Redesigning a minibinder against a DUF371 domain protein, one variant at a time

The target is a DUF371 domain-containing protein from an unclassified Methanosphaera, a methane-producing archaeon; the sequence may be one domain of it. The binder is a 93-residue minibinder. All structures here are predicted, and each effect comes from comparing a model's scores for predicted interfaces; nothing was measured.

Target sequence: MEYTFFAKGHENVRSLHKSTFEITTDDYLTPRGDCIIGINSNITMKDFPEEIRNALMTDDSKIELLLETDNGSDIITGYGSSDLTLSHPSDMVCRKSSFTCNRTLMIHADKAAIDLDRTLIDDLKKGSDLKVIIRI
Starting binder sequence: GKKYRFTVKLKNSKGKKVIVEPEIEDNKIKLKVKGSVEDVQKVTDLVMDGINDINQYYGRKNPKFKEFSKKKLKKQRKMVNKQYKKYLKKKKQ

Folding the sequences together gives this model.
């Protein structure tokens, strides 16, 4: 099953964080936000379809996150958890660790911000649209 | 100073939930723990993941938030490790 949503890049996207990456509904990004790769998401995790939400909230459920820009793409594999609430009003965080909170979208991700395809990141620095596909 | 709290959840070897609730104020850390898991490093790493999340979230949302330096993070890690080891010793008594 799949769910697609969109965000936007920003000139301050750095994508250098070693353990996470983040997509947010916030309309701003400073250089301090080195985990954030997309802003101005039109949706939050509360907007995910119920079957997607149920799968993300299941221990050991295998999740693929596909990221696409005009010239770049990447695929991140991670896992769901019964400890996820998918409830933060703005932030969606993918984590290499098993840390969960109301911002967490997936855990045990195989890539963090620093690991993402640099063509994708270069597009995002130019303000490209970011297509995000959750595949379960 | 301002207090920051969060919750860390993990499972022990029997699959039972362990809950650690750190509270951070200036140079102090307190751990409130329910259950136990013997892997001290795993608990310490996970608590530090939460502390790093505080840095990111509040660093972005609060202009008055002073980011935890690399040196302070090292001290915080040592404090978490020591406090959880102490908790485990008491739990076994």
């Amino acid at each position: 099953m799949e769910y697609t949503f969109f965000a936007k890049g920003h000139e301050n996207v750095r994508s250098l964080h070693k353990s996470t990456f983040e997509i947010t509904t916030d309309d701003y990004l400073t250089p301090r936000g080195d985990c954030i790769i997309g802003i101005n998401s039109n949706i939050t995790m509360k907007d995910f379809p119920e079957e997607i939400r149920n799968a993300l909230m299941t221990d050991d459920s295998k999740i693929e996150l596909l990221l696409e820009t005009d010239n770049g793409s990447d695929i991140i594999t991670g896992y769901g958890s019964s400890d996820l609430t998918l409830s933060h009003p703005s932030d969606m965080v993918c984590r290499k660790s098993s840390f969960t909170c109301n911002r967490t979208l997936m855990i045990h991700a195989d890539k963090a911000a620093i690991d993402l395809d640099r063509t994708l990141i270069d597009d995002l620095k130019k303000g490209s649209d970011l297509k995000v596909i959750i595949r379960i | 100073g301002k207090k920051y709290r969060f919750t860390v959840k993990l499972k022990n070897s029997k699959g039972k939930k362990v809950i650690v609730e750190p509270e951070i104020e200036d140079n102090k850390i307190k751990l409130k723990v329910k259950g136990s898991v013997e892997d001290v490093q795993k608990v310490t790493d996970l608590v530090m993941d939460g502390i790093n999340d505080i840095n990111q979230y509040y660093g972005r949302k609060n202009p008055k938030f002073k980011e935890f330096s690399k040196k302070k993070l090292k001290k915080q890690r040592k404090m978490v490790n020591k406090q959880y080891k102490k908790y485990l010793k008491k739990k076994k008594q």

The site on the target mixes three kinds of surface. Phe99 offers an aromatic patch beside Ser97, Ser98 and Thr100. Acidic residues include Asp26, Asp34, Asp83 and Asp91, and basic ones include Arg32, Arg95 and Arg103. In the starting design, binder residues Phe6, Val8, Leu46, Asp49 and Asp53 pack on Phe99, while Lys17, Asp53, Arg60, Lys61 and Glu67 form salt bridges around it. This design is the first parent. Each variant is compared with the current parent and replaces it only if predicted binding improves.

Problem: The substitutions are Glu25 to Lys and Glu67 to Arg. Glu25, on a strand, has no steady target contact; Glu67, in a loop, forms a salt bridge with target Arg32. What happens when both charges are reversed?

Solution: Predicted binding is improved, and this variant becomes the parent. Arg67 packs on Arg32 and hydrogen-bonds to its backbone, despite the like charges, while Lys25 still touches nothing steadily. Binder Gln56 also gains a hydrogen bond to Asp34. The contacts don't fully explain the gain, since a salt bridge is given up.

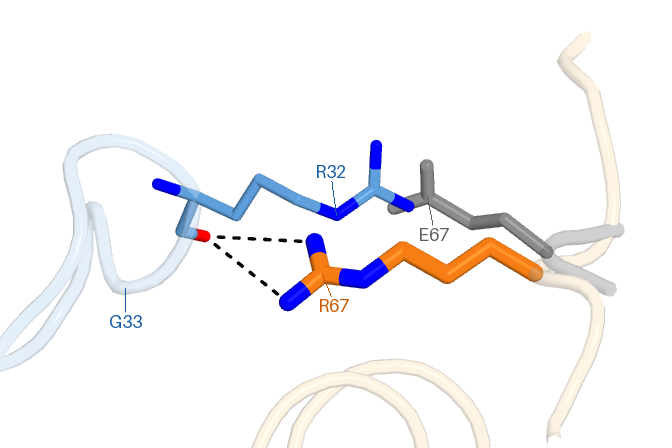
Glu67 to Arg, with the old side chain gray, the new one orange, and target Arg32 and Gly33 blue. These views use one predicted model apiece and draw its polar contacts as dashes; the text follows the consensus of the predictions, so the two can differ.

Problem: Two helix residues change: Asp53 to Glu and Arg60 to Tyr. Asp53 bridges target Arg95 and Arg103 and packs on Phe99; Arg60 bridges Glu22, Asp26 and Asp91 and packs on Ile36. Can a longer acid and an aromatic ring take over?

Solution: The variant is less likely to bind, by the model, so the parent stays. Glu53 keeps its partner's contacts. Tyr60 packs on Tyr28, Arg32, Gly33 and Ile36 and hydrogen-bonds to the backbone of Thr30, but it probably costs binding by lacking a positive charge for the acidic residues.

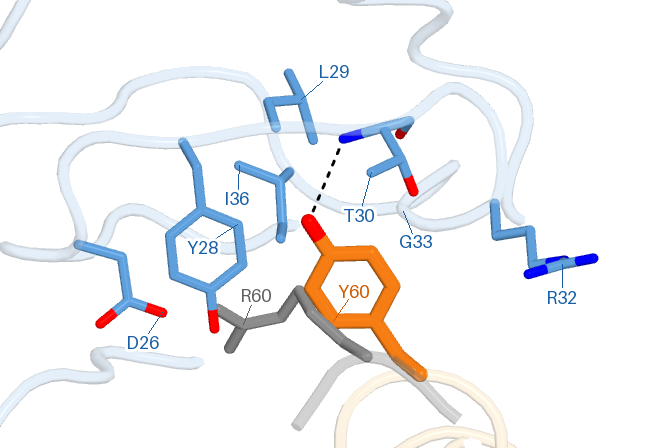
Arg60 to Tyr, with target Asp26, Tyr28, Leu29, Thr30, Arg32, Gly33 and Ile36.

Problem: Now Leu46 to Ala and Lys61 to Tyr, both on the helix. Leu46 lightly contacts target Ser98 and Phe99; Lys61 bridges Asp26 and Asp91 and hydrogen-bonds to Ser90. How much do these side chains matter?

Solution: Predicted binding is strongly reduced, and the parent is kept. Ala46 makes only slight contact with Ser97, Ser98 and Phe99. Tyr61 packs on Tyr28 and hydrogen-bonds to Asp26, without salt bridges. A smaller nonpolar side chain and a lost positive charge are both plausible causes.

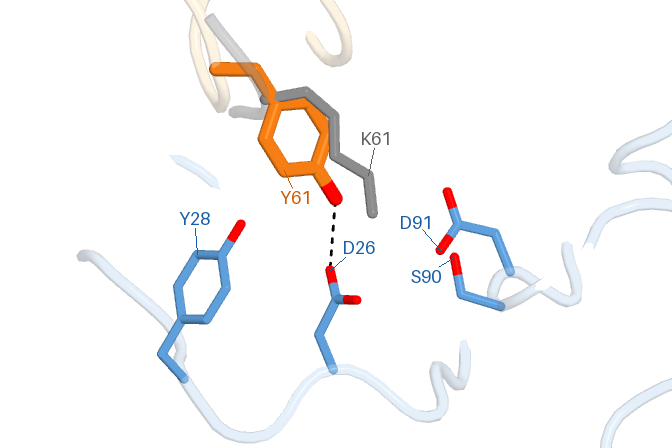
Lys61 to Tyr, with target Asp26, Tyr28, Ser90 and Asp91.

Problem: Two loop residues are replaced, Phe6 to Met and Arg67 to Asn. Phe6 packs on target Phe99; Arg67 packs on Arg32 and hydrogen-bonds to its backbone. Will a flexible nonpolar chain and a short polar one do?

Solution: By the model, binding is less likely, and the parent does not change. Met6 has no steady target contact, and Asn67 keeps only a hydrogen bond to Arg32. Losing the aromatic ring beside Phe99 is a likely part of the cost.

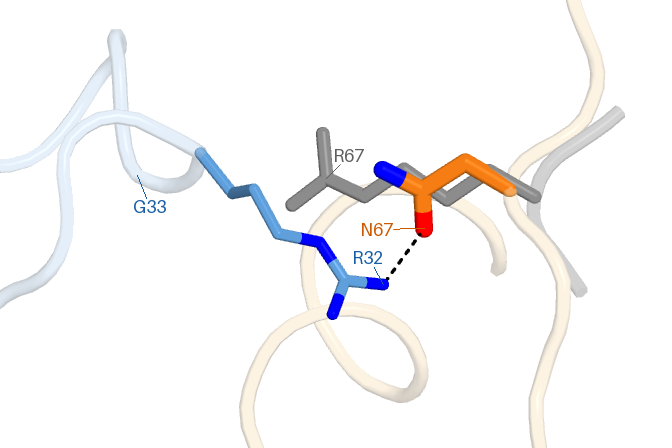
Arg67 to Asn, with target Arg32 and Gly33.

Problem: On the helix, Asn52 becomes Asp and Gln56 becomes Arg. Asn52 has no steady target contact, whereas Gln56 packs on target His17 and hydrogen-bonds to His17 and Asp34. Does adding charge help here?

Solution: Predicted binding is improved, and this variant is the new parent. Asp52 now hydrogen-bonds to His17. Arg56 keeps its His17 contacts and forms a salt bridge with Asp34, a sensible match of opposite charges. The two substitutions came together, so their shares are unknown.

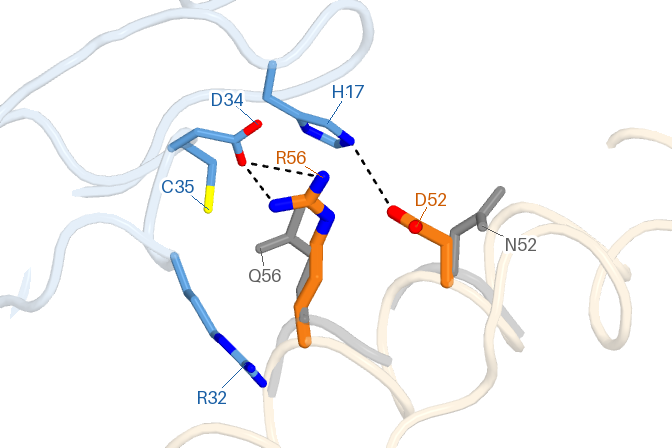
Gln56 to Arg and Asn52 to Asp, with target His17, Arg32, Asp34 and Cys35.

Problem: The next pair is Lys9 to Tyr, on a strand, and Asp49 to Thr, on the helix. Lys9 packs on and bridges target Asp83; Asp49 hydrogen-bonds to Ser97 and packs on Phe99. Can uncharged side chains serve?

Solution: Predicted binding is reduced, and the parent remains. Tyr9 still packs on Asp83 and Thr49 on Phe99, but the salt bridge and the Ser97 hydrogen bond are gone. Both substitutions remove a charge, which probably weakens the polar contacts.

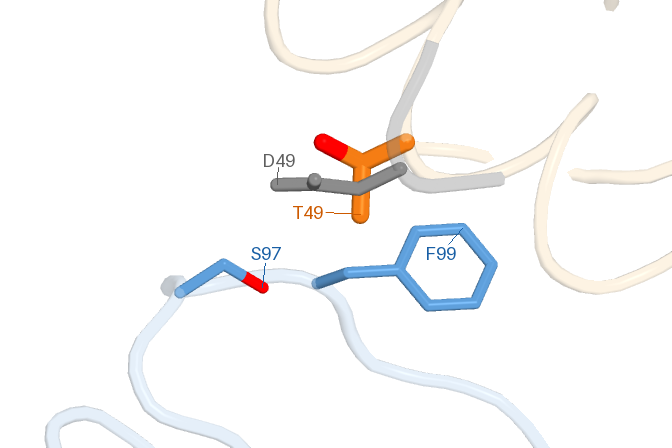
Asp49 to Thr, with target Ser97 and Phe99.

Problem: Lys17 to Arg sits on a strand and Ser36 to Ala in a loop. Lys17 forms a salt bridge with target Asp83, and Ser36 has no steady target contact. Is there anything to gain from such mild changes?

Solution: The variant is more likely to bind, by the model, and becomes the parent. Arg17 still bridges Asp83, and Ala36 touches nothing steadily. Elsewhere Arg60 gives up Glu22 and Asp91 but packs on Asp26 and hydrogen-bonds to the backbone of Tyr28. These contacts do not clearly explain the gain.

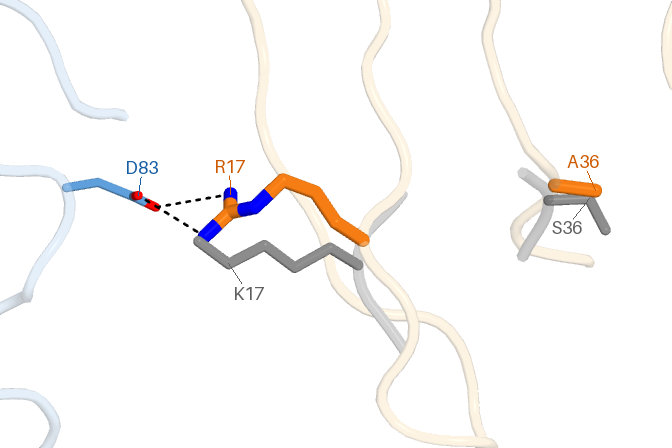
Lys17 to Arg and Ser36 to Ala, with target Asp83.

Problem: Here Phe6 becomes Leu and Asp52 becomes Glu. Phe6 packs on target Phe99, and Asp52 hydrogen-bonds to His17. Does keeping the general character of each side chain suffice?

Solution: No: predicted binding is strongly reduced, and the parent stays. Leu6 still packs on Phe99, but without an aromatic ring. Glu52 has no steady target contact, so its extra length may not suit this spot.

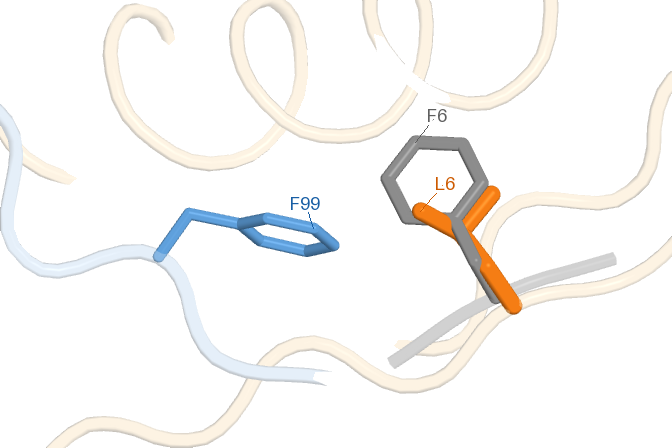
Phe6 to Leu, with target Phe99.

Problem: Lys9 to Met is joined by Arg60 to Val. Lys9 packs on target Asp83; Arg60 bridges Asp26, packs on Asp26, Tyr28 and Ile36, and hydrogen-bonds to the backbone of Tyr28. What if both turn nonpolar?

Solution: The model makes binding far less likely, and the parent is unchanged. Met9 still packs on Asp83, but Val60 only grazes Tyr28 and Gly33. Valine is short and uncharged, so it cannot replace arginine's reach or its salt bridge.

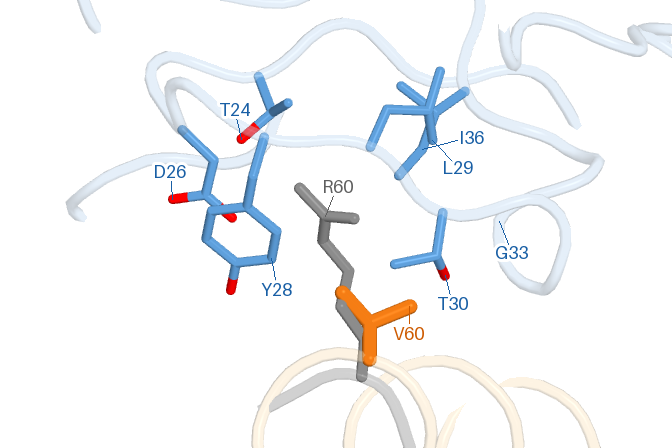
Arg60 to Val, with target Thr24, Asp26, Tyr28, Leu29, Thr30, Gly33 and Ile36.

Problem: Lys9 is substituted again, to Val, together with Asp52 to Gln. In the parent, Lys9 packs on target Asp83 and Asp52 hydrogen-bonds to His17. Are these charges dispensable?

Solution: Predicted binding falls sharply, and the parent holds. The model does not settle on a trustworthy placement of the binder, so no new contacts can be read. Both substitutions remove a charge, which may contribute.

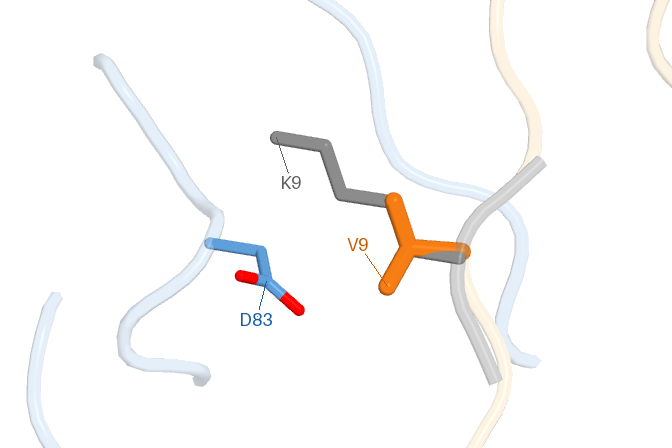
Lys9 to Val, with target Asp83.

Problem: Leu46 to Ala returns, this time with Arg67 to Lys. Leu46 packs on target Ser98 and Phe99; Arg67 packs on Arg32. Does the leucine's bulk matter, and will another positive residue do in the loop?

Solution: The variant is much less likely to bind, by the model, and the parent stays. Ala46 just reaches Phe99, and Lys67 sits near the like-charged Arg32 without packing on it. Alanine's small size is a likely reason.

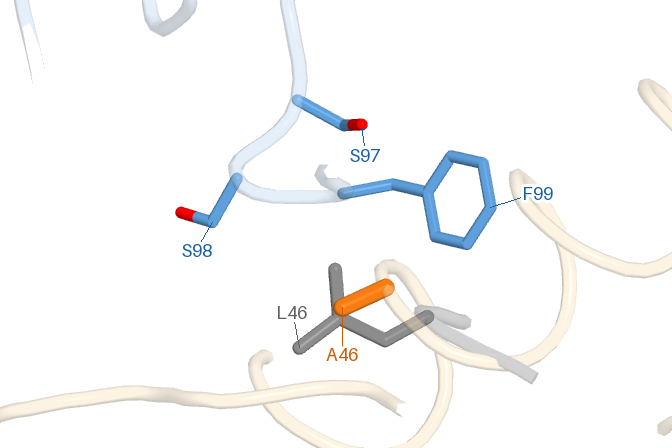
Leu46 to Ala, with target Ser97, Ser98 and Phe99.

Problem: Leu46 to Lys and Asp49 to His both face the Phe99 patch. Leu46 packs on target Ser98 and Phe99, and Asp49 packs on Phe99 and hydrogen-bonds to Ser97. Can the patch accept these polar side chains?

Solution: Predicted binding is greatly reduced, so the parent is retained. The binder settles in a different position. Lys46 packs on Phe99 and hydrogen-bonds to Thr100, and His49 packs on Phe99, but binder Phe6 and Val8 lose that residue. A charged lysine probably suits a nonpolar patch less well than leucine.

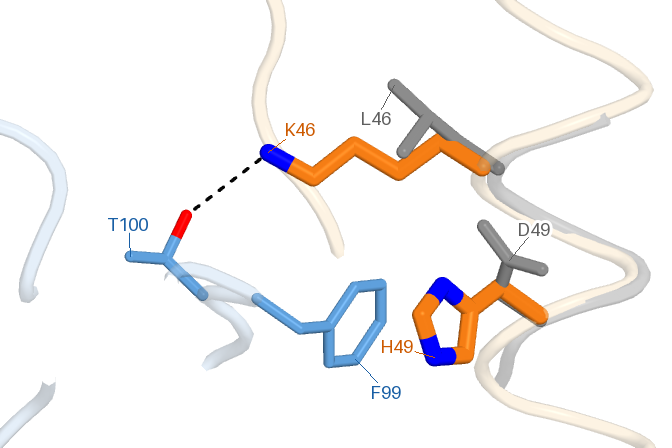
Leu46 to Lys and Asp49 to His, the old binder laid onto the new pose, with target Phe99 and Thr100.

Problem: Two loop substitutions follow, Thr7 to Ser and Arg67 to Glu. Thr7 has slight contact with target Phe99 and Thr100; Arg67 packs on Arg32. Would an acid opposite Arg32 be better?

Solution: Predicted binding is reduced, and the parent remains. Glu67 does form a salt bridge with Arg32, and Ser7 keeps the slight contacts. Arg60, however, loses its packing on Asp26 and its hydrogen bond to the backbone of Tyr28. Why the new salt bridge does not pay is unclear.

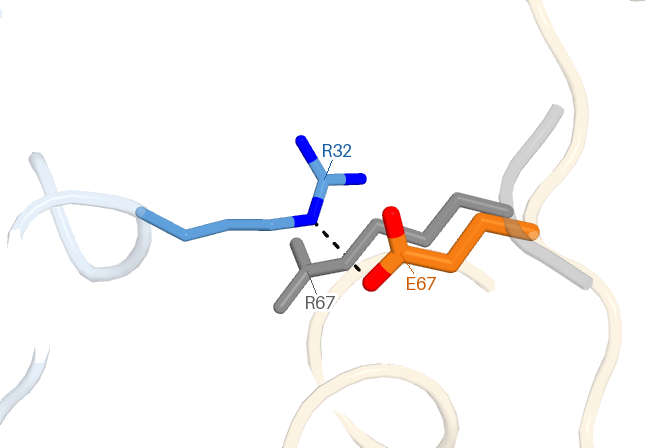
Arg67 to Glu, with target Arg32.

Problem: Arg17 goes back to Lys, and Arg56 becomes Glu. Arg17 bridges target Asp83; Arg56 bridges Asp34 and both packs on and hydrogen-bonds to His17. Which charges does the target favor here?

Solution: By the model the variant is less likely to bind, and the parent stands. Lys17 has no steady target contact, and Glu56 makes only light contact with His17 and Cys35. A negative side chain cannot form the salt bridge with Asp34, a likely part of the loss.

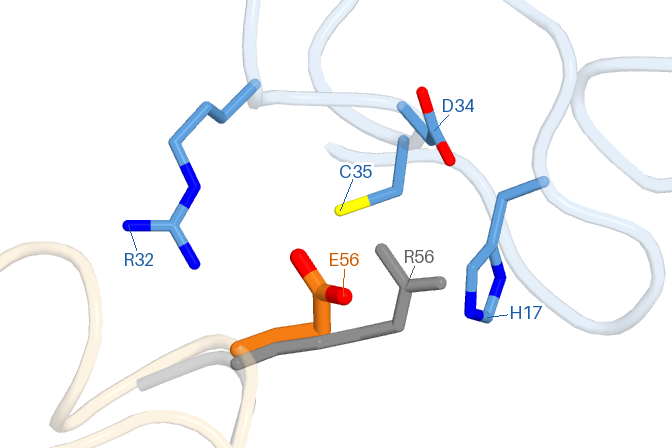
Arg56 to Glu, with target His17, Arg32, Asp34 and Cys35.

Problem: Asp49 to Thr is tried again, now with Asp53 to Gln. Asp49 hydrogen-bonds to target Ser97 and packs on Phe99; Asp53 bridges Arg95 and Arg103 and packs on Phe99. Can neutral side chains hold this end of the helix?

Solution: Predicted binding is strongly reduced, and the parent is kept. Thr49 only packs on Phe99. Gln53 hydrogen-bonds to Arg95 and Arg103, but being neutral it cannot form salt bridges with them, which probably hurts.

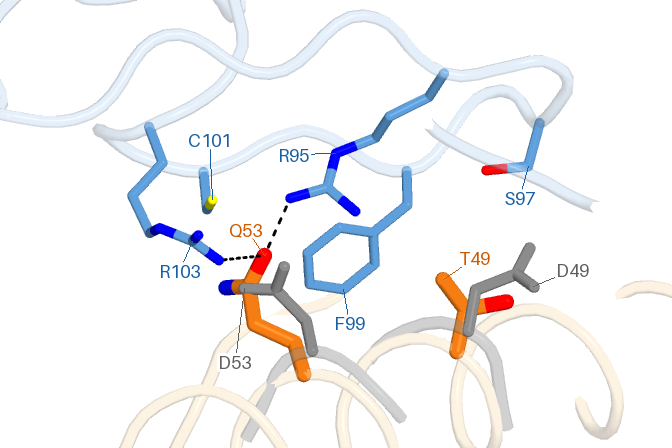
Asp53 to Gln and Asp49 to Thr, with target Arg95, Ser97, Phe99, Cys101 and Arg103.

Problem: Val8 to Trp, on a strand, comes with Gly50 to Leu, on the helix. Val8 packs on target Phe99, and Gly50 touches it lightly. Is there room for more bulk?

Solution: Binding becomes far less likely in the model, and the parent stays. The binder's placement is too uncertain for contacts to be read. Both new side chains are much larger, so crowding is possible.

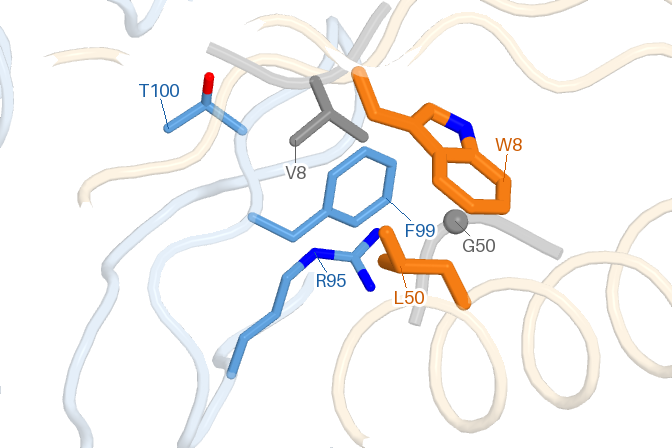
Val8 to Trp and Gly50 to Leu, with target Arg95, Phe99 and Thr100.

Problem: Phe6 to Met and Arg67 to Glu have each appeared before, with other partners. Phe6 packs on target Phe99, and Arg67 packs on Arg32. How do they fare together?

Solution: Predicted binding is strongly reduced, and the parent is not replaced. Met6 packs on Phe99 this time, and Glu67 bridges Arg32, yet Arg60 again loses contacts with Asp26 and Tyr28. The missing aromatic ring at position 6 may matter even when packing survives.

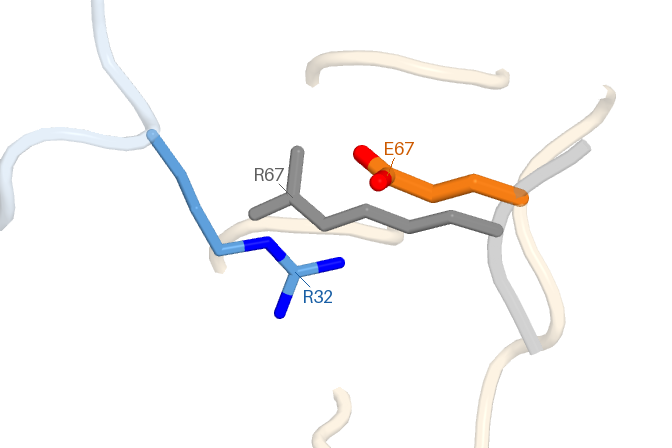
Arg67 to Glu, with target Arg32.

The overall best is therefore the variant that introduced Arg17 and Ala36, which also carries Lys25, Asp52, Arg56 and Arg67. Its predicted binding is far better than the starting design's.

Final binder sequence: GKKYRFTVKLKNSKGKRVIVEPEIKDNKIKLKVKGAVEDVQKVTDLVMDGIDDINRYYGRKNPKFKRFSKKKLKKQRKMVNKQYKKYLKKKKQ

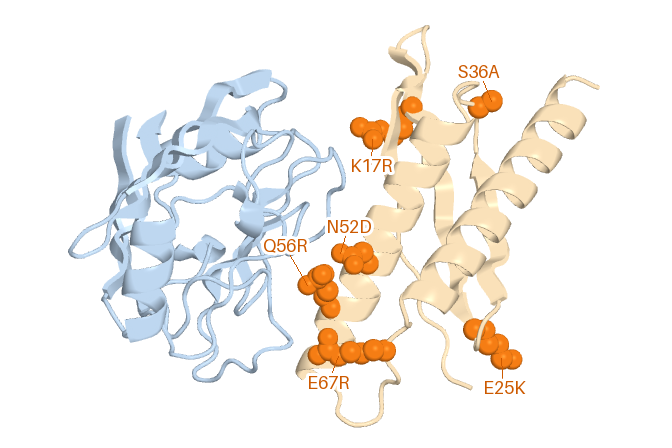
The whole final complex, target pale blue and binder pale orange, with side chains that differ from the start as orange spheres.

What does this target want from a binder? Around target Phe99, the predictions favor phenylalanine at position 6, leucine at 46 and the small residues Val8 and Gly50. Met or Leu at 6, Ala or Lys at 46, and the bulkier Trp8 with Leu50 all come with losses.

Charge should match the neighbors. Acids at 49 and 53 suit Ser97 and the Arg95 and Arg103 pair, and at 53 aspartate is kept over glutamate. Aspartate at 52 serves His17. Positive side chains suit positions 9, 17, 56, 60 and 61, near Asp83, Asp34, Asp26 and Asp91; avoid neutral replacements at 9, 60 and 61, and an acid at 56.

Position 67 warns against judging by charge alone: arginine is favored beside Arg32, although glutamate makes the salt bridge. Because every variant changes two residues, the share of each substitution stays uncertain, and these lessons describe what the predictions favor, not proven binding.